Designing a minibinder against a LuxR regulatory protein

A tryptophan, sitting on a strand beside a helix, is the most distinctive residue of this site on the LuxR regulatory protein from Cupriavidus pinatubonensis. All structures and binding effects described here come from computation rather than experiment.

Target: MYSHLANLEEAFSSFDEAICLVGPTGAVMRVSPLAREIFAGPMFAERHGTIWHADPPMRAMLLQSVAMTCQTGVRQSMTIPAETGVTVTVDMVVGGPSLRVAGERCVLMRMQRRNSGDTQPDPDHLAAVFRITPAEARVLAALVTGQTAAAYAASAGVSVNTVRKQIAMLMAKMQCNRQSELVRKAILGQG

Starting binder: MSELFVEFLSLESELYDKDKVTEEDYDQLADIAEKALNDPEASDIQAFIVRDHLKNFKEYVKNQ

Structure prediction before any mutation:
Amino acid sequence: MYSHLANLEEAFSSFDEAICLVGPTGAVMRVSPLAREIFAGPMFAERHGTIWHADPPMRAMLLQSVAMTCQTGVRQSMTIPAETGVTVTVDMVVGGPSLRVAGERCVLMRMQRRNSGDTQPDPDHLAAVFRITPAEARVLAALVTGQTAAAYAASAGVSVNTVRKQIAMLMAKMQCNRQSELVRKAILGQG
Amino acid sequence: MSELFVEFLSLESELYDKDKVTEEDYDQLADIAEKALNDPEASDIQAFIVRDHLKNFKEYVKNQ
Repeated sequence: MYSHLANLEEAFSSFDEAICLVGPTGAVMRVSPLAREIFAGPMFAERHGTIWHADPPMRAMLLQSVAMTCQTGVRQSMTIPAETGVTVTVDMVVGGPSLRVAGERCVLMRMQRRNSGDTQPDPDHLAAVFRITPAEARVLAALVTGQTAAAYAASAGVSVNTVRKQIAMLMAKMQCNRQSELVRKAILGQG
Repeated sequence: MSELFVEFLSLESELYDKDKVTEEDYDQLADIAEKALNDPEASDIQAFIVRDHLKNFKEYVKNQ
């Protein structure tokens, strides 16, 4: 009844972390409450006891990354789409000897959900990656979440014309011809 | 990444989605698993996954 794995799940639930234990071929062994919520999603999930993704090439990469983590002991990390406007960053480390299940090494998988519509990318990170001003980075972060220039201007207390000028500067600096390209580059460049 | 490995995983998922899986479904999955295992582009890691997943599917069919 009392197990090290159950105690670990309880401890991580108090830190608001999505964590699970996964066997070398993708079997899901233990799941924290937040990880269970992630696995209830439409694209990145647990199905029939195994980690799963709706896109077969992504599923293959995920399963291979888990097995590679177990085999080599080298930490793996990847970012995967979980639903429209949502990604999950997955960090994988091999579990120590106390985390073996039935004699098999397990992967400790930590998952961080990122909602492009609800969670802004960090403007400081965008500023550093794309070499843009703090004001431009805040505009870019807002565009990533789906805000219009007018909506951001209203919330930031500035004129729409000011925001439009900043969007023009973003397009020049990031070598984009359309606003939608800015959003795409910002999402991909968070890397 | 072996394309047959990806095809194996794709078929596996389709078969799990059926309301009822049969021994013929297992035979179908086993056939593509054999091809994936013989693919010179498949890594030892991909082969390891294919073998274990096929075993698990066999048990799933048995418990229907």

The binder lays its first and third helices against the target's helix from Pro56 to Gln71, also reaching target Trp52 and loop residues Pro24, Thr25 and His48. Every mutation is in the binder, and each design is compared with the parent, the best design so far.

1. In the third helix, Phe48 rests against target Pro24 and Thr25, while Asp52 hydrogen-bonds to that threonine. What does Phe48Ile/Asp52Tyr do? The design is predicted to bind more weakly. Ile48 only grazes target Thr25, and Tyr52 lies against target Thr25 and Ala27 without the hydrogen bond. Either loss could be responsible.

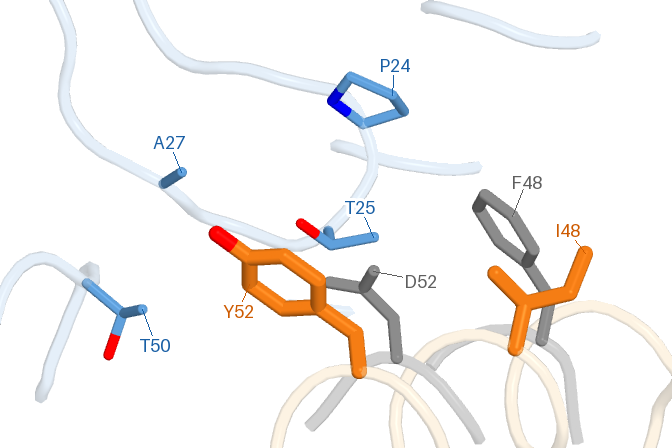
Phe48Ile/Asp52Tyr by target Pro24, Thr25 and Ala27, with old side chains gray, new ones orange and target residues blue. Each close-up shows one of several predicted models, with close polar atoms joined by dashes; the discussion ignores those that don't recur across predictions.

2. What follows from Lys62Glu, a charge reversal at a third-helix position with no stable target contact? Predicted binding is much weaker. The glutamate makes no stable contact either, so the contacts leave this unexplained.

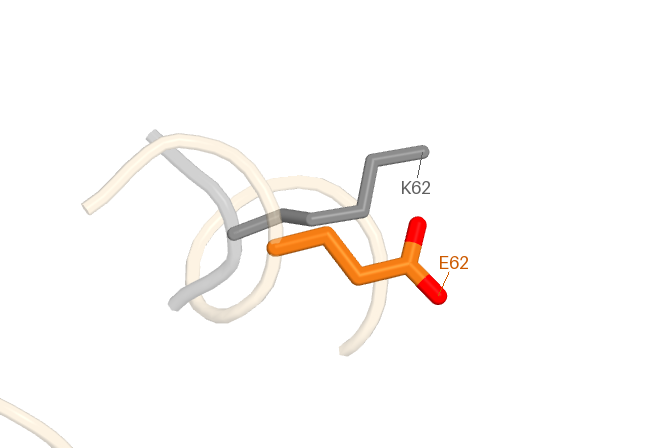
Lys62Glu, with no target residue near enough to draw.

3. In the first helix, Phe5 touches target Ala60 and Tyr16 leans on target His48. How does Phe5Ser/Tyr16Thr fare? It is predicted to bind much more weakly. Ser5 falls out of contact, though Thr16 still touches target His48 and makes a backbone hydrogen bond with it. Small polar groups probably cannot replace the surface of the rings.

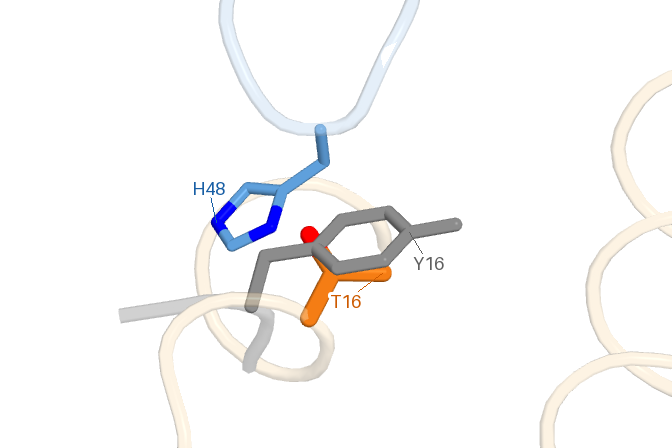
Tyr16Thr beside target His48.

4. Val6 sits against target Pro56 and Pro57, and Tyr16 against target His48. What about Val6Leu/Tyr16Asp? The prediction is much weaker binding. Leu6 merely brushes the prolines, while Asp16 stays on the histidine with a backbone hydrogen bond. A poorer fit at the prolines or the missing ring may be the cause.

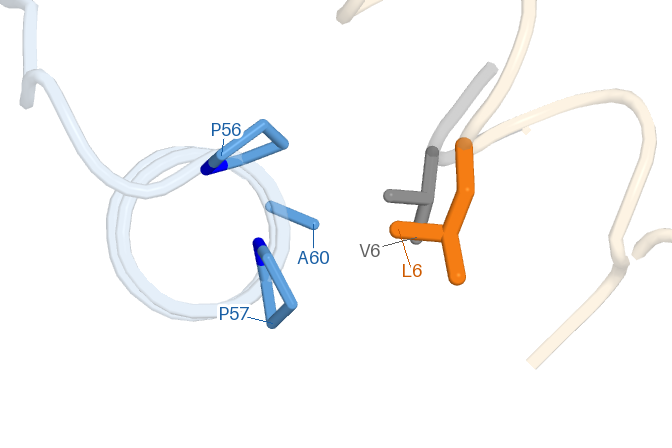
Val6Leu near target Pro56, Pro57 and Ala60.

5. Val6Ile/Gln46Ala alters the same valine and removes a third-helix glutamine that hydrogen-bonds to target Gln64. What is the effect? This design is predicted to bind more tightly and becomes the parent. Ile6 stays on the prolines, Ala46 hardly reaches target Gln64, and binder Phe5 and Ile49 now pack against that glutamine. This packing may outweigh the lost bond, though neither mutation is tested alone.

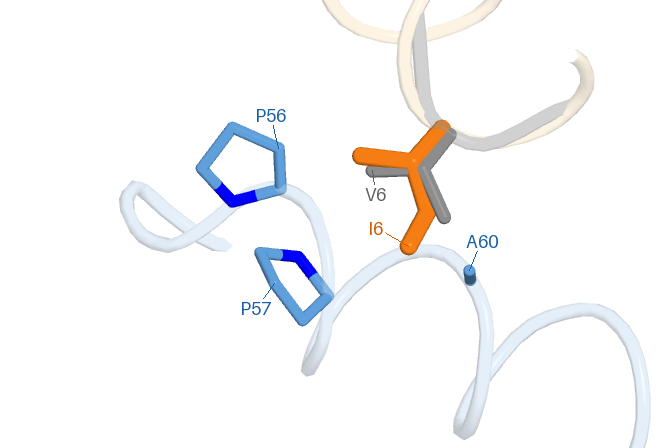
Val6Ile near target Pro56, Pro57 and Ala60.

6. Leu9, in the first helix, nestles among target Arg59, Ala60 and Leu63. What happens with Leu9Phe? Binding is predicted to be much weaker. Phe9 keeps target Ala60 and Leu63 but loses Arg59, and binder Phe5 slips off target Ala60 and Gln64. The rigid ring probably disturbs a close fit.

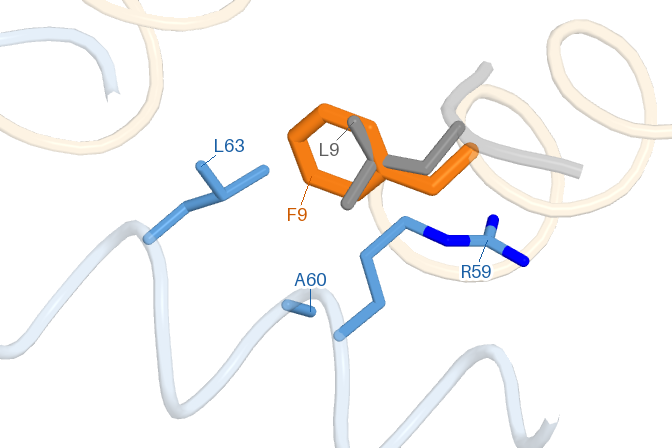
Leu9Phe among target Arg59, Ala60 and Leu63.

7. Glu3 has no stable target contact, and Ile6 rests on target Pro56 and Pro57. Where does Glu3Met/Ile6Val lead? It is predicted to bind more tightly, making it the new parent, with Ala46 retained. The restored valine touches the same prolines and Met3 makes no stable contact, so the interface offers no clear explanation.

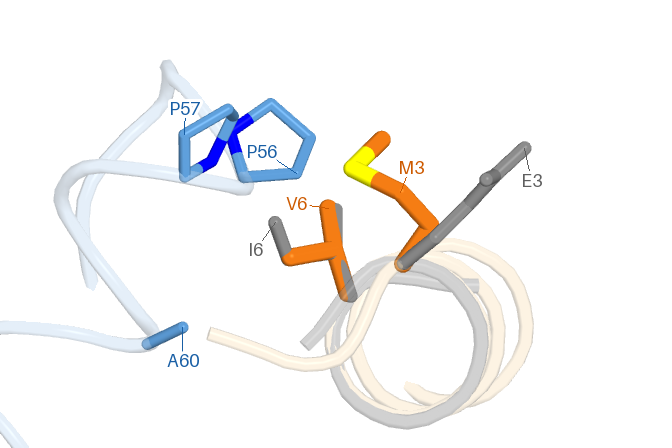
Glu3Met/Ile6Val, with target Pro56, Pro57 and Ala60.

8. Tyr16 now both packs against target His48 and shares a backbone hydrogen bond with it, while Tyr60 in the third helix just grazes it. What comes of Tyr16Val/Tyr60Phe? Much weaker binding is predicted. Val16 preserves both interactions, and Phe60 drifts out of contact. Valine may cover the histidine less well, but the lost Tyr60 hydroxyl could also matter.

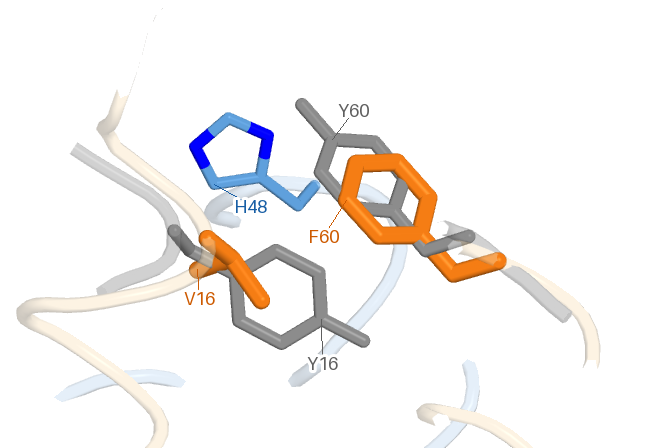
Tyr16Val/Tyr60Phe near target His48.

9. Met1, at the binder's tip, touches target Ala60 and Met61, and Asp52 hydrogen-bonds to target Thr25. How does Met1Trp/Asp52Thr compare? It is expected to bind much more weakly. Trp1 shifts to target Pro57 and Gln64, and Thr52 touches target Thr25 without bonding. As in design 1, losing the aspartate is a plausible but unisolated cause.

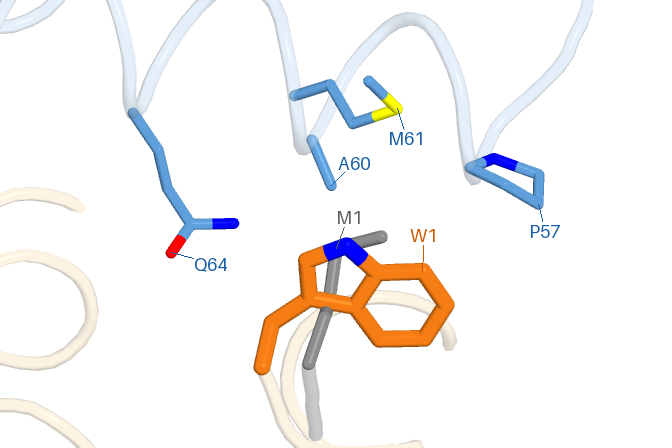
Met1Trp near target Pro57, Ala60, Met61 and Gln64.

10. Leu9Val/Tyr16Pro replaces the leucine on target Arg59, Ala60 and Leu63 and the tyrosine on target His48. What results? The model predicts much weaker binding. Val9 keeps the leucine's partners, but Pro16 scarcely reaches the histidine, and binder Ser13 trades its hydrogen bond to target Trp52 for one to Arg59. Proline may distort the helix, and valine may underfill its space.

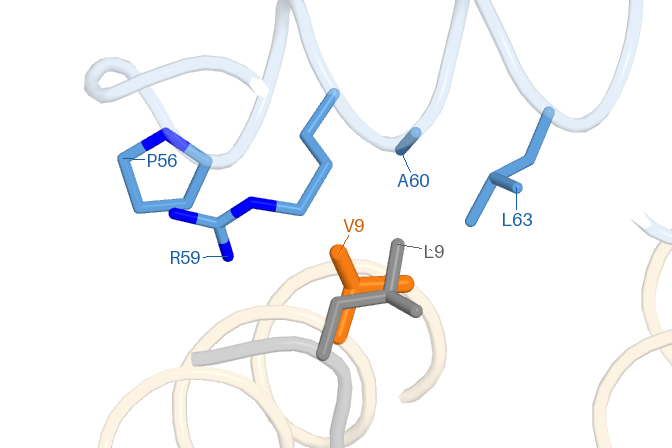
Leu9Val among target Pro56, Arg59, Ala60 and Leu63.

11. What does Leu9Tyr do alone, in that same space by target Arg59, Ala60 and Leu63? It is predicted to bind much more weakly. Tyr9 retains these partners, yet binder Phe5 leaves target Ala60 and Gln64, as in design 6. A ring here seems to displace its neighbor.

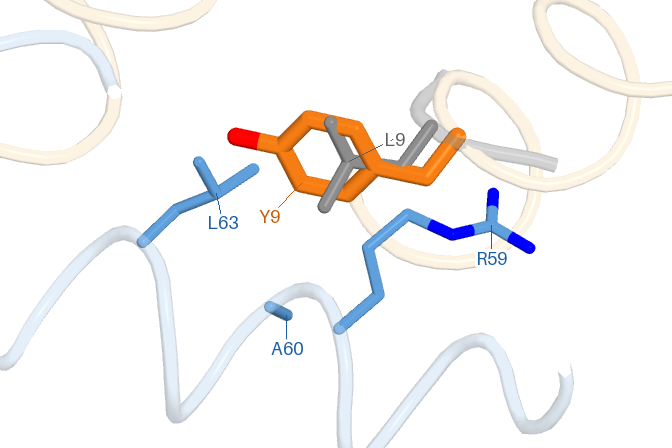
Leu9Tyr among target Arg59, Ala60 and Leu63.

12. Ile45, in the third helix, spans target Gln64, Ala67, Met68 and Gln71, while Tyr16 meets target His48. How does Tyr16Phe/Ile45Thr do? Predicted binding is weaker. Phe16 keeps the tyrosine's contacts, but Thr45 reaches only target Ala67 and Met68. Reduced hydrophobic coverage is a likely cause, although the missing tyrosine hydroxyl may contribute.

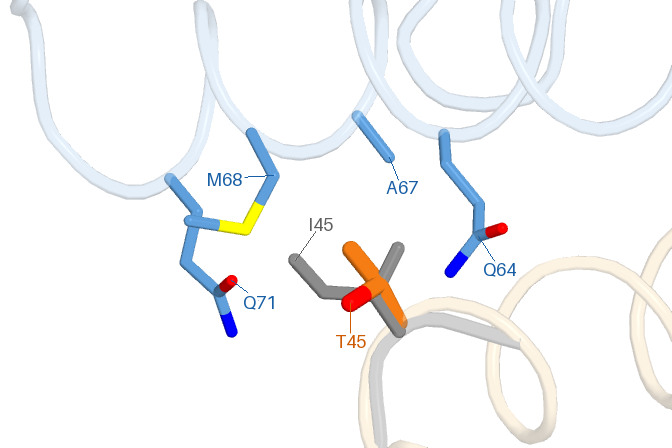
Ile45Thr facing target Gln64, Ala67, Met68 and Gln71.

13. Ser13, in the first helix, hydrogen-bonds to target Trp52, and Tyr60 lightly touches target His48. What about Ser13Arg/Tyr60His? The design is predicted to bind much more weakly. No reliable pose emerges, so its contacts are unknown. Arg13 might be crowded and repelled near target Arg59, but His60 cannot be ruled out.

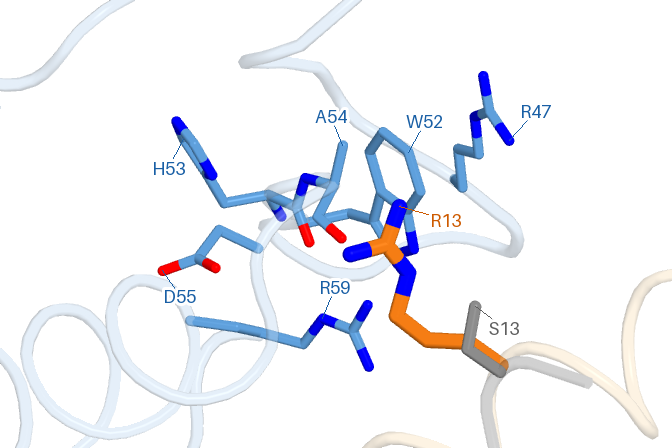
Ser13Arg laid onto the parent's pose, near target Arg47, Trp52, Asp55 and Arg59.

14. What if Ser13Asp alone replaces the serine bonded to target Trp52? This design is predicted to bind more tightly and takes over as parent. Asp13 keeps the hydrogen bond, packs against target Trp52 and Arg59, and forms a salt bridge with the arginine. A short acidic side chain apparently satisfies both neighbors at once.

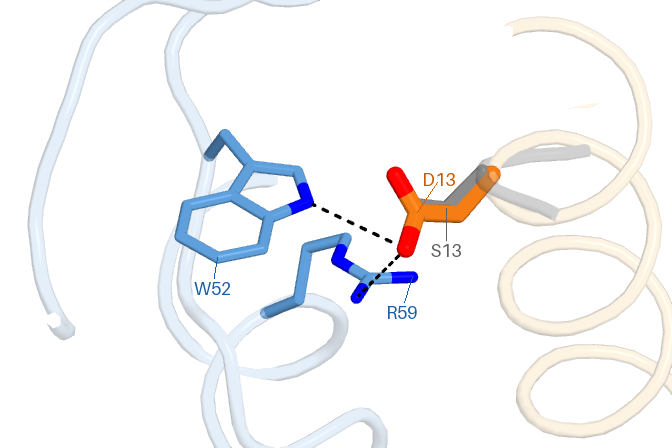
Ser13Asp beside target Trp52 and Arg59.

15. Phe5 lies against target Ala60 and Gln64. What does the added hydroxyl of Phe5Tyr bring? Predicted binding is about the same, and the parent stays. Tyr5 keeps the packing and hydrogen-bonds to the backbone of target Ala60. The new bond may only repay the cost of taking the hydroxyl out of water.

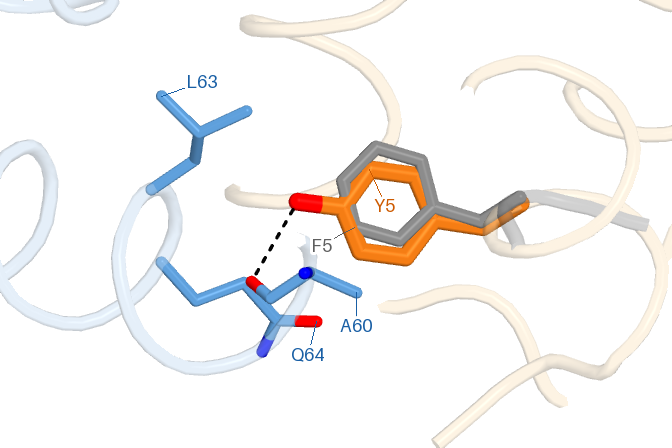
Phe5Tyr near target Ala60, Leu63 and Gln64.

16. Ile49, in the third helix, presses against target Leu63, Gln64 and Ala67. What is the effect of Ile49Tyr? Binding is predicted to be much weaker. The complex cannot be modelled with confidence, so any reason is tentative, but tyrosine may be too large to fit against the target helix.

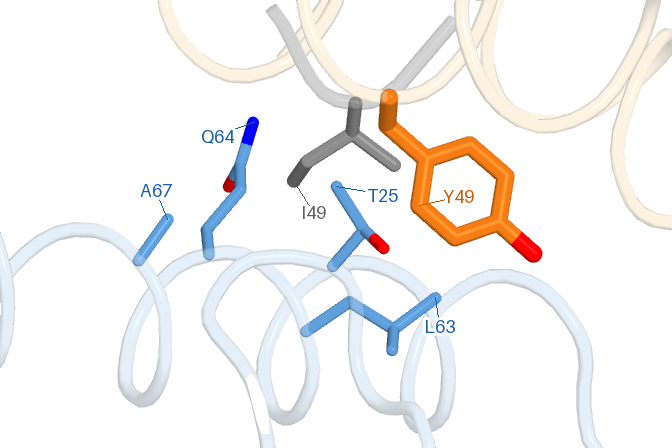
Ile49Tyr, with target Thr25, Leu63, Gln64 and Ala67.

17. First-helix Asp17 skims target Arg47 and His48, and loop residue Ser43 skims target Gln64. How does Asp17Ala/Ser43Asp fare? Predicted binding is essentially unchanged, so the parent is kept. Ala17 loses contact and Asp43 remains marginal, suggesting that these edge positions contribute little.

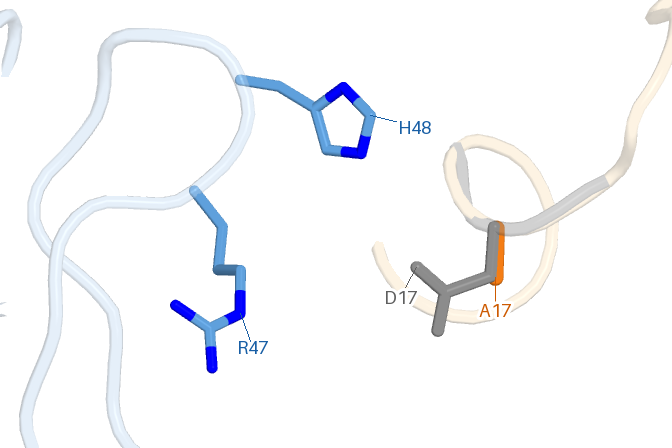
Asp17Ala near target Arg47 and His48.

Design 14 is the best overall. It carries Glu3Met/Ser13Asp/Gln46Ala, has a confidently modelled interface, and is predicted to bind much more tightly than the starting binder.

Final binder: MSMLFVEFLSLEDELYDKDKVTEEDYDQLADIAEKALNDPEASDIAAFIVRDHLKNFKEYVKNQ

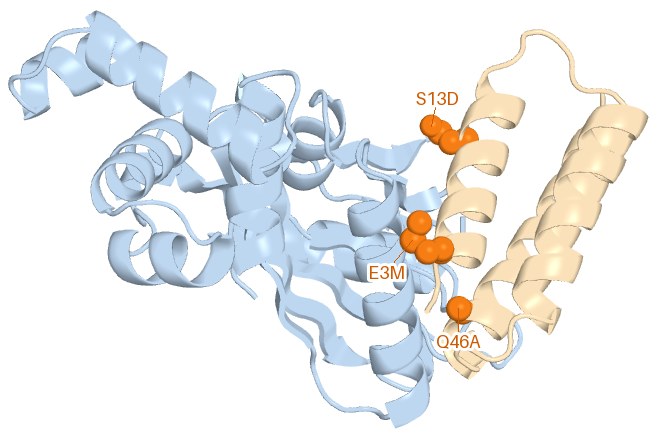
The final complex, with the target pale blue, the binder pale orange and side chains that differ from the start as orange spheres.

Against the target helix, the predictions favor closely fitted hydrophobic side chains: the binder's Leu9, Ile45 and Ile49, valine or isoleucine at position 6, and phenylalanine or tyrosine at 5. Beside target Trp52 and Arg59, they favor aspartate at 13, the clearest gain from a single mutation. Paired mutations suggest, less firmly, using Ala46 and Met3 and keeping Tyr16 on target His48 and Phe48 and Asp52 at the target's Thr25 loop, where binder His53 also hydrogen-bonds. The predictions argue against aromatic rings at binder positions 9 and 49, against glutamate at 62 and, more tentatively, against arginine at 13 or small residues at 16.